A nanobody against the ribosome maturation factor RimM

A phenylalanine on a strand of RimM from Cyanophyceae marked the site studied here. Around it lay aliphatic side chains and acidic residues, bordered by proline-containing loops and a helical stretch bearing a tyrosine. Nothing was measured at the bench, and all structures and outcomes below are computed predictions.

The target sequence was: MTIRPSKTPRSKVASGTAPLVPPDGWMEIGSIVGAQGIKGEVKVYPNSDFPERFERAGERWLWGATDVEPRSIQLQKGYEIPGKGLFVVQLAGIETRSQAENLRGQMLLLPATDRPRLSPGEYHSQDLIGLPVFHGVTGVEVGTVADIFTAGHEILVVSVPNGDGKIAEAMIPFVKEIVPVVDLANRRIEILPPPGLLELYVTAKPLSGFKDLQDLQD

The starting nanobody, numbered sequentially along its chain, was: QVQLVESGGGLVQTGGSLRLSCAASGRTFSIFNMGWFRQAPGKEREFVSSISLFGGGTFYANSVKGRFTISRDNAKNTVYLQMNSLKAEDTAVYYCAAGAITRDGILRDSDVLYWGQGTQVTVSS

The predicted pose of the binder on its target:
């Protein structure tokens, strides 16, 4: 069970000129740097940590300096050039080297809301943040996922209201034994915290109280 | 439910080395930050070192950096402190600790849920 960071494209354009920027609602996933071969394939300098964005067939958008809106195009296939940090993609309708060269300098875009496909048990952090968290035995709402960080493994930060307007942060290891249910369709996370764990975060370090609770629950 | 038992303390000369072990009982070892504290006579207990879940981060008091190394073996439910280049100032009772996860990975006294009984380390000149 893992969480993919919900990263904006890592590379910022650092040319120092007034470079092409994607319009609102879109994100750059790469820039076209020239043709590959004579059959219309294009080389793409990636601005995304997700190689499937350059390999999986489907819709992409082109964006050039003279465009008033992004132009839809179908990515048919693609592959990484070993050791070069570039991808080669085949775009529908781009069948000659001249056509491919005419795309030089254009951005390849996806909608800013696009999410890479996930393996089973893999989640985007942005899909988890804001979800309500319930105790898996009692069904009581514990709190809301406020943040995620790594400390040897992914940790959910669950905001827990204290009832007087203050918020406590409970640190829940994101492992199957403690977080057995992540149900995005129903917007629900269930946890099975070891006895005493929540009480440590919600109440002020009550060593005697925590010890007593821990003893009872084991 | 977690019992912590330290071992490996003893008498050592300045410049020597010792390896402390802390065996944890119970099933919840993997969910705790683990650490070592020490207390010299007449002084408050002070942080020495901590190690995060699954060994992802290690942290040290400035007085021991470069000389001490913390590690954990989750399969054996054991945390270790390798102490090299020991100084008289390192003389103390060393306590194993298990406690809450923190964002910075440092295990503070207020974050500790379980303490060991301690093991004496004495560094003689």
């Amino acid at each position: 069970m893992t969480i993919r960071p919900s990263k904006t494209p890592r590379s910022k354009v650092a040319s120092g000129t007034a470079p092409l920027v994607p319009p609102d609602g879109w994100m750059e996933i790469g820039s076209i740097v020239g043709a590959q071969g004579i059959k219309g394939e294009v080389k793409v300098y990636p601005n995304s940590d997700f190689p499937e964005r350059f390999e999986r067939a489907g819709e992409r958008w082109l964006w050039g300096a003279t465009d008033v809106e992004p132009r839809s195009i179908q990515l048919q296939k693609g592959y990484e050039i070993p050791g070069k940090g570039l991808f080669v993609v085949q775009l529908a309708g781009i069948e000659t080297r001249s056509q491919a060269e005419n795309l030089r300098g254009q951005m390849l875009l996806l909608p800013a809301t696009d999410r890479p496909r996930l393996s089973p048990g893999e989640y985007h952090s942005q899909d988890l943040i804001g979800l309500p968290v319930f105790h898996g035995v009692t069904g009581v709402e514990v709190g809301t996922v406020a943040d995620i960080f790594t400390a040897g493994h992914e940790i959910l930060v669950v905001s827990v209201p204290n009832g007087d307007g203050k918020i406590a942060e409970a640190m829940i290891p994101f492992v199957k034994e403690i977080v057995p249910v992540v149900d995005l369709a129903n917007r629900r996370i269930e946890i099975l915290p070891p006895p005493g764990l929540l009480e440590l975060y919600v109440t002020a370090k009550p060593l005697s109280g925590f010890k007593d609770l821990q003893d009872l629950q084991d | 439910q977690v019992q912590l038992v330290e071992s490996g303390g003893g008498l050592v000369q300045t410049g020597g080395s010792l390896r402390l072990s802390c065996a944890a009982s119970g099933r919840t070892f993997s969910i705790f930050n683990m650490g070592w504290f020490r207390q010299a006579p007449g002084k408050e207990r002070e942080f020495v070192s901590s190690i995060s879940l699954f060994g992802g981060g290690t942290f040290y008091a400035n007085s021991v950096k470069g000389r001490f190394t913390i590690s954990r073996d989750n399969a054996k439910n054991t945390v270790y402190l390798q102490m090299n280049s020991l100084k008289a100032e390192d003389t103390a009772v060393y306590y194993c600790a298990a406690g809450a996860i923190t964002r910075d990975g440092i295990l503070r006294d207020s974050d500790v849920l379980y303490w060991g009984q301690g093991t004496q380390v004495t560094v003689s000149s």

In the starting model, the binder's CDR3 set I101 against target I155, M171 and P173, with a backbone hydrogen bond to Y201. Binder R103 formed salt bridges with target D147 and E169 and lay against F149 and M171. CDR2 reached target G152, H153 and P173, and CDR1 reached I178 and P194. Each step mutated the best design so far, called the template, and was compared with it.

Due to A100W/Y114L in CDR3, the predicted interaction was severely undermined. Binder A100 had rested against target L200 and Y201, while Y114 only grazed Q214. The variant could not be placed reliably. An indole may have been too large for the alanine's space, although the two mutations were not separated.

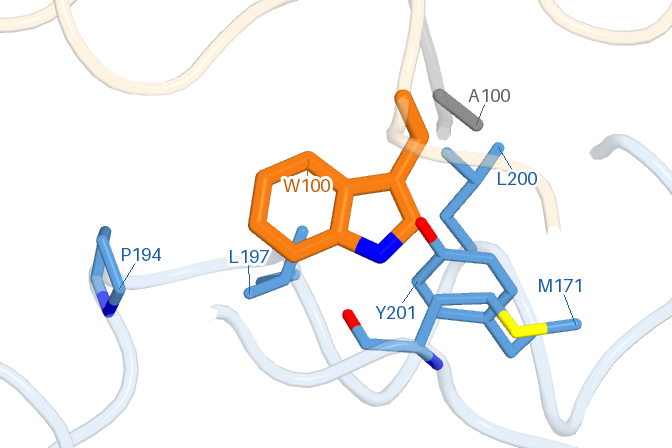
A100W overlaid on the earlier pose near target L200 and Y201, with the old side chain gray, the new one orange and target residues blue. Throughout, dashed lines are the polar contacts of just the one model drawn; the text goes by what most predictions agree on, which may be fewer bonds.

Binding was evaluated for F54L/I101W, which hurt it in the prediction. Binder F54 in CDR2 had covered target G152 and H153, and I101 had occupied the nonpolar patch around M171. No dependable pose emerged. Crowding by tryptophan was a plausible cause, but the loss of the CDR2 ring could also have contributed.

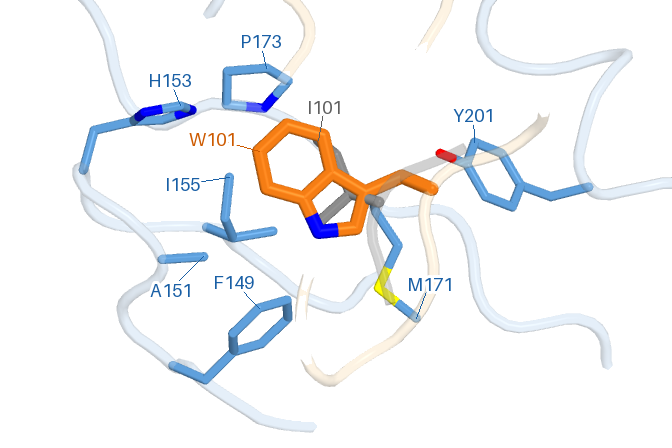
I101W among target I155, M171, P173 and Y201.

With S52D/L53M in CDR2, the modelled complex stayed about as strong as before. The pose shifted, and binder D52 lost the serine's faint contact with target A151 and G152. M53 met target P173 as leucine had, suggesting that the proline accepted more than one nonpolar shape. The template was unchanged.

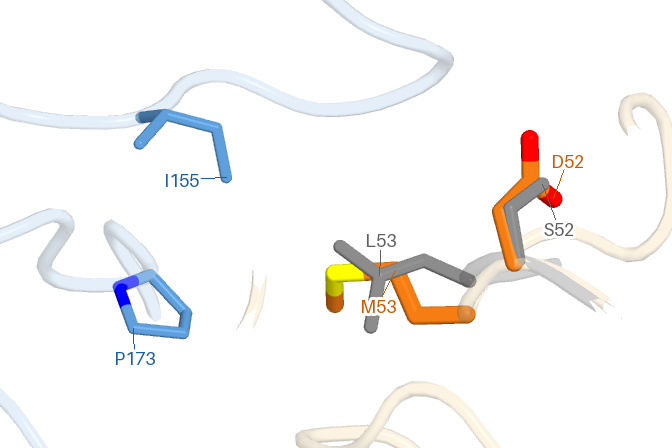
S52D/L53M near target I155 and P173, with the old binder overlaid on the new pose.

Due to G56L/R103V, the computed interaction was greatly weakened. Binder G56 in CDR2 had only brushed target G152, whereas R103 had paired with D147 and E169. The variant's position was left uncertain. Valine has neither the charge nor the reach for those salt bridges, though added bulk at 56 remained another possible cause.

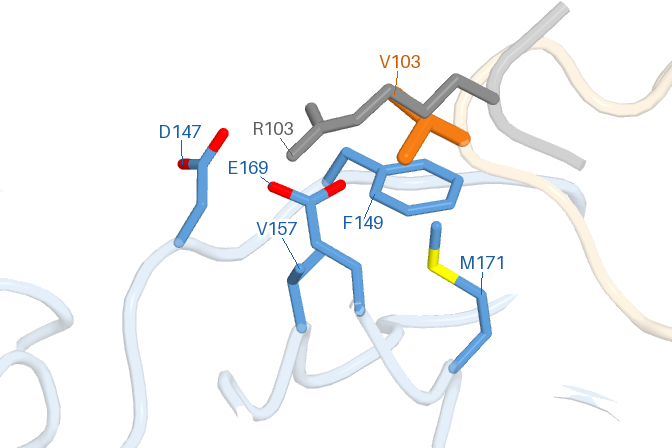
R103V overlaid on the earlier pose, near target D147, F149 and E169.

Binding was evaluated for R103F alone, which was predicted to hurt it badly. Again no reliable pose was found, and this time the loss belonged to a single position. A phenyl ring might suit target F149 and M171, but it cannot pair with carboxylates. Nonpolar contact was apparently no substitute for the arginine's salt bridges.

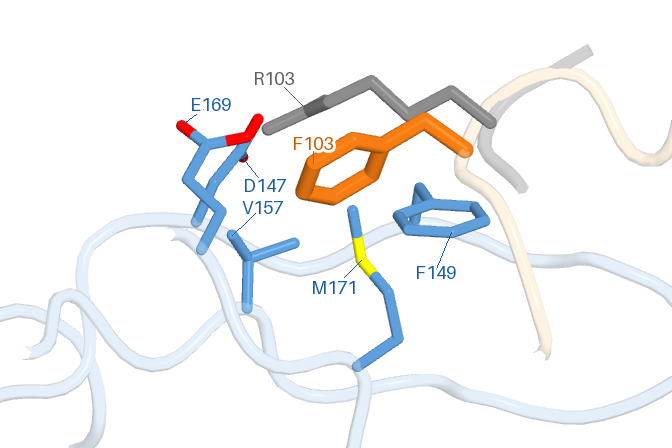
R103F overlaid on the earlier pose, near target D147, F149, E169 and M171.

Owing to G56S/R103Y, the modelled complex weakened sharply and had no well-defined arrangement. Tyrosine can donate a hydrogen bond, but it brings no positive charge to target D147 and E169. The result agreed with R103F, although the serine's share was unknown.

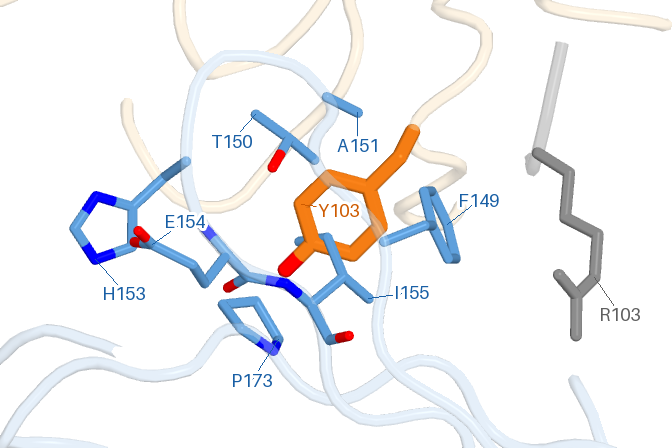
R103Y overlaid on the earlier pose, with target F149, H153, E154 and I155.

With S52N/I101L, the predicted interaction was essentially undisturbed. In a shifted pose, binder N52 just reached target A151. L101 kept the contacts with target I155 and M171 and the backbone hydrogen bond to Y201, but lost P173. An aliphatic residue of the same size seemed adequate here. The starting design remained the template.

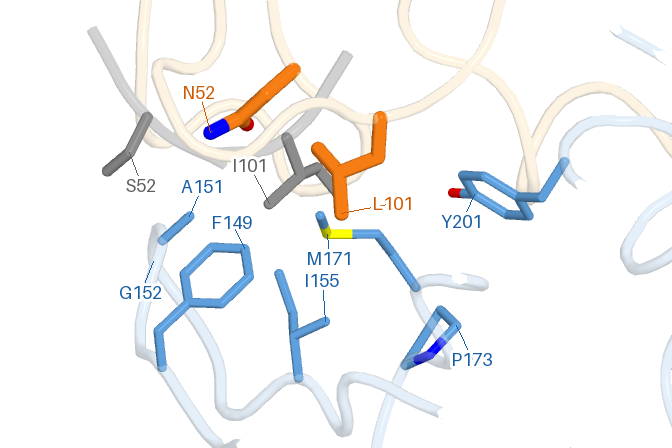
S52N/I101L, with target A151, G152, I155, M171 and Y201.

Binding was evaluated for G57E in CDR2, which was predicted to help it. Neither glycine nor glutamate made a lasting contact with the target, so direct contacts did not explain the gain. The pose shifted and binder F32 in CDR1 came against target P194, hinting at an indirect effect through the loop's conformation. This variant became the template.

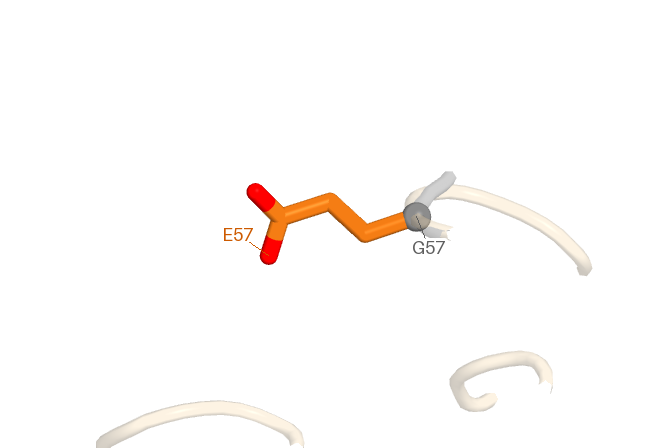
G57E, with the old binder overlaid on the new pose and no target residue close enough to draw.

With S110W in CDR3, the complex held about as well as before in the model. The serine had skimmed target L200 and K205, and the tryptophan lay against K205 and P206. There was evidently room for a large ring, but the added contact brought no clear benefit, and the mutation was not kept.

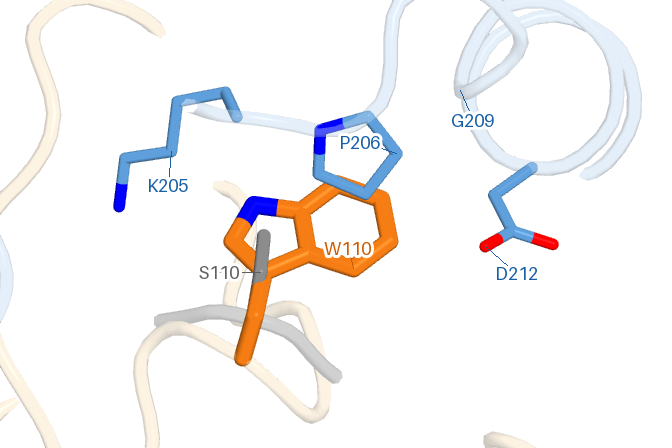
S110W beside target K205 and P206.

After F54T/I101V, the computed interaction was likewise little changed. Binder F54, which in this template touched target G152, H153 and V175, gave way to a threonine touching only G152. V101 met target F149 and I155, giving up M171 and P173 but retaining the backbone bond to Y201. Binder L53 also left P173. The site seemed to tolerate smaller side chains here, and the template stood.

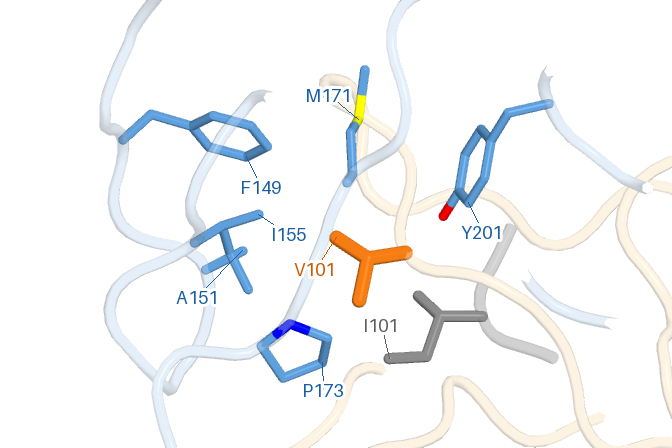
I101V among target F149, I155, M171 and Y201.

Binding was evaluated for A100Y/R103K, which hurt it severely in the prediction. The variant had no trustworthy pose. Lysine preserved the charge but lacked the broad guanidinium group that had engaged target D147 and E169, while tyrosine added bulk where binder A100 had met target Y201. Either could have been responsible, so lysine alone remained untested.

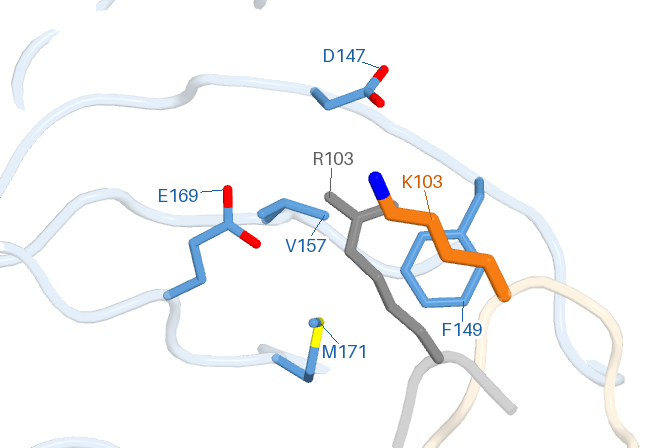
R103K near target D147, F149 and E169.

Owing to E57M/L113H, the modelled complex strengthened. Binder M57 settled against target A151 and G152, which glutamate had not engaged. In CDR3, H113 gave up the leucine's contact with target G196, stayed against L200 and added a hydrogen bond to its backbone. As the pose shifted, binder I31 traded target I178 for L197, F32 moved from P194 to L200, and F54 left G152. The new packing and the hydrogen bond may both have helped, and the pair entered the template.

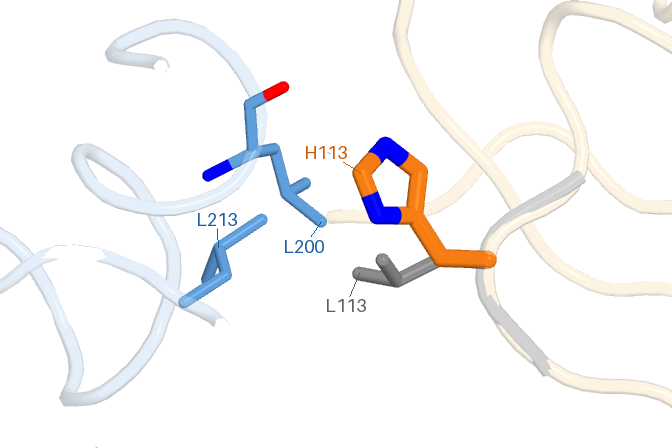
L113H near target L200 and L213, with the old binder overlaid on the new pose.

Due to I101L/T102L in CDR3, the predicted interaction was heavily undermined, and the binder could not be positioned with confidence. Binder T102 had lain at the edge of target F149 and A151. Because L101 had been tolerated earlier, suspicion fell on L102, which may have crowded the loop between I101 and R103. The template had since changed, however, so this remained an inference.

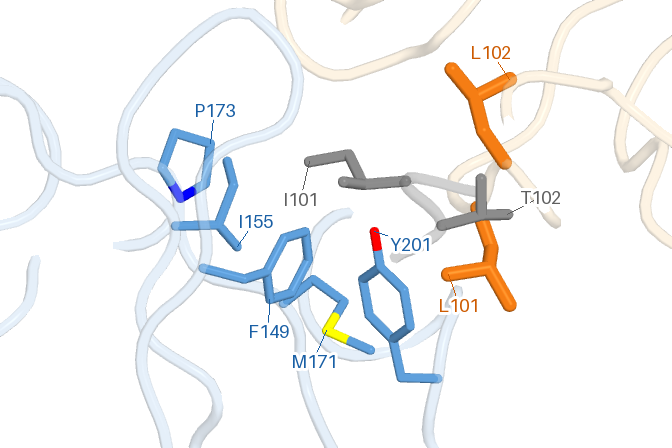
I101L/T102L overlaid on the earlier pose, near target F149, I155, M171 and Y201.

Binding was evaluated for R27Q/L53I, which helped it in the prediction. In CDR1, binder R27 had rested on target P195 and hydrogen-bonded to its backbone, whereas Q27 only grazed P195 and G196. Binder I53 retained the leucine's contact with target P173. The branched isoleucine may have fitted the proline better, but the contacts offered no clear explanation. Both mutations were carried forward.

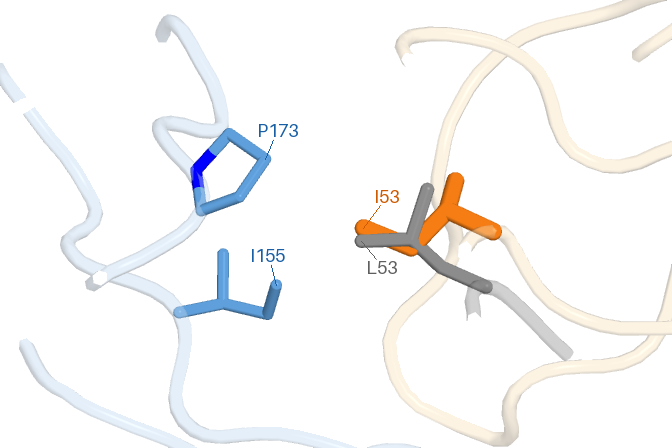
L53I beside target I155 and P173.

Owing to Q27L/T102E, the computed complex weakened. Binder L27 lost the light contact with target P195 and G196, and nearby I31 lost P194 and G196. E102 remained at the margin of target F149 and A151. A loosened CDR1 or an extra negative charge near an acidic site could have accounted for the loss, and neither mutation was kept.

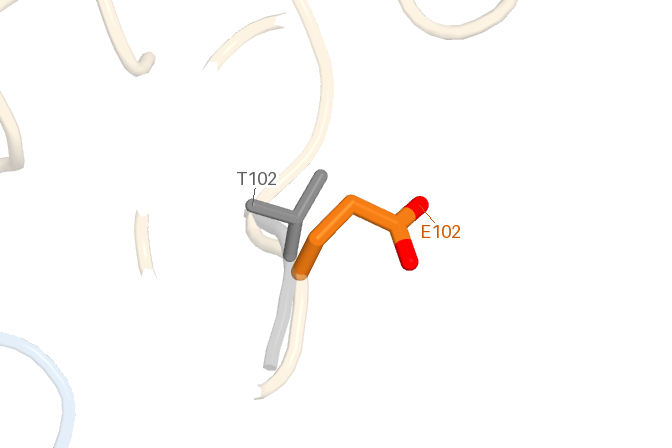
T102E, with no target residue close enough to draw.

The best design therefore carried R27Q/L53I/G57M/L113H. It had a confidently modelled interface and was predicted to bind far better than the starting nanobody.

Its sequence was: QVQLVESGGGLVQTGGSLRLSCAASGQTFSIFNMGWFRQAPGKEREFVSSISIFGGMTFYANSVKGRFTISRDNAKNTVYLQMNSLKAEDTAVYYCAAGAITRDGILRDSDVHYWGQGTQVTVSS

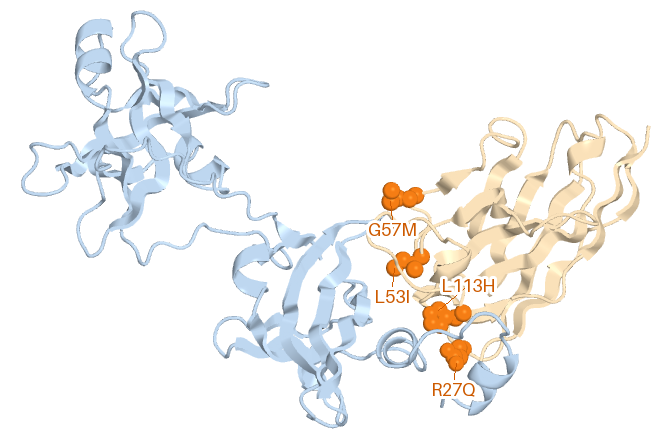
The final complex, with the target pale blue, the binder pale orange and side chains that differ from the start as orange spheres.

The predictions favored, above all, arginine at binder position 103, paired with target D147 and E169 and lying against F149. Every variant that replaced it fared far worse. Beside it, they favored a modest aliphatic residue at 101 for target F149, I155, M171 and P173, with its backbone bonded to Y201. Isoleucine was retained, while leucine and valine were each tolerated in one setting. Alanine at 100 and threonine at 102 were best left alone, since aromatics at 100 or 101, and leucine or glutamate at 102, appeared only in poorer designs, always alongside another mutation.

Around this core, the models favored nonpolar side chains at binder 53 for target P173 and at 57 for A151 and G152. Binder I31 and F32 covered the target's P194 to L200 stretch, and histidine at 113 suited L200 and K205. Binder positions 52, 54 and 110 appeared more permissive, and extra bulk at 110 brought no predicted gain.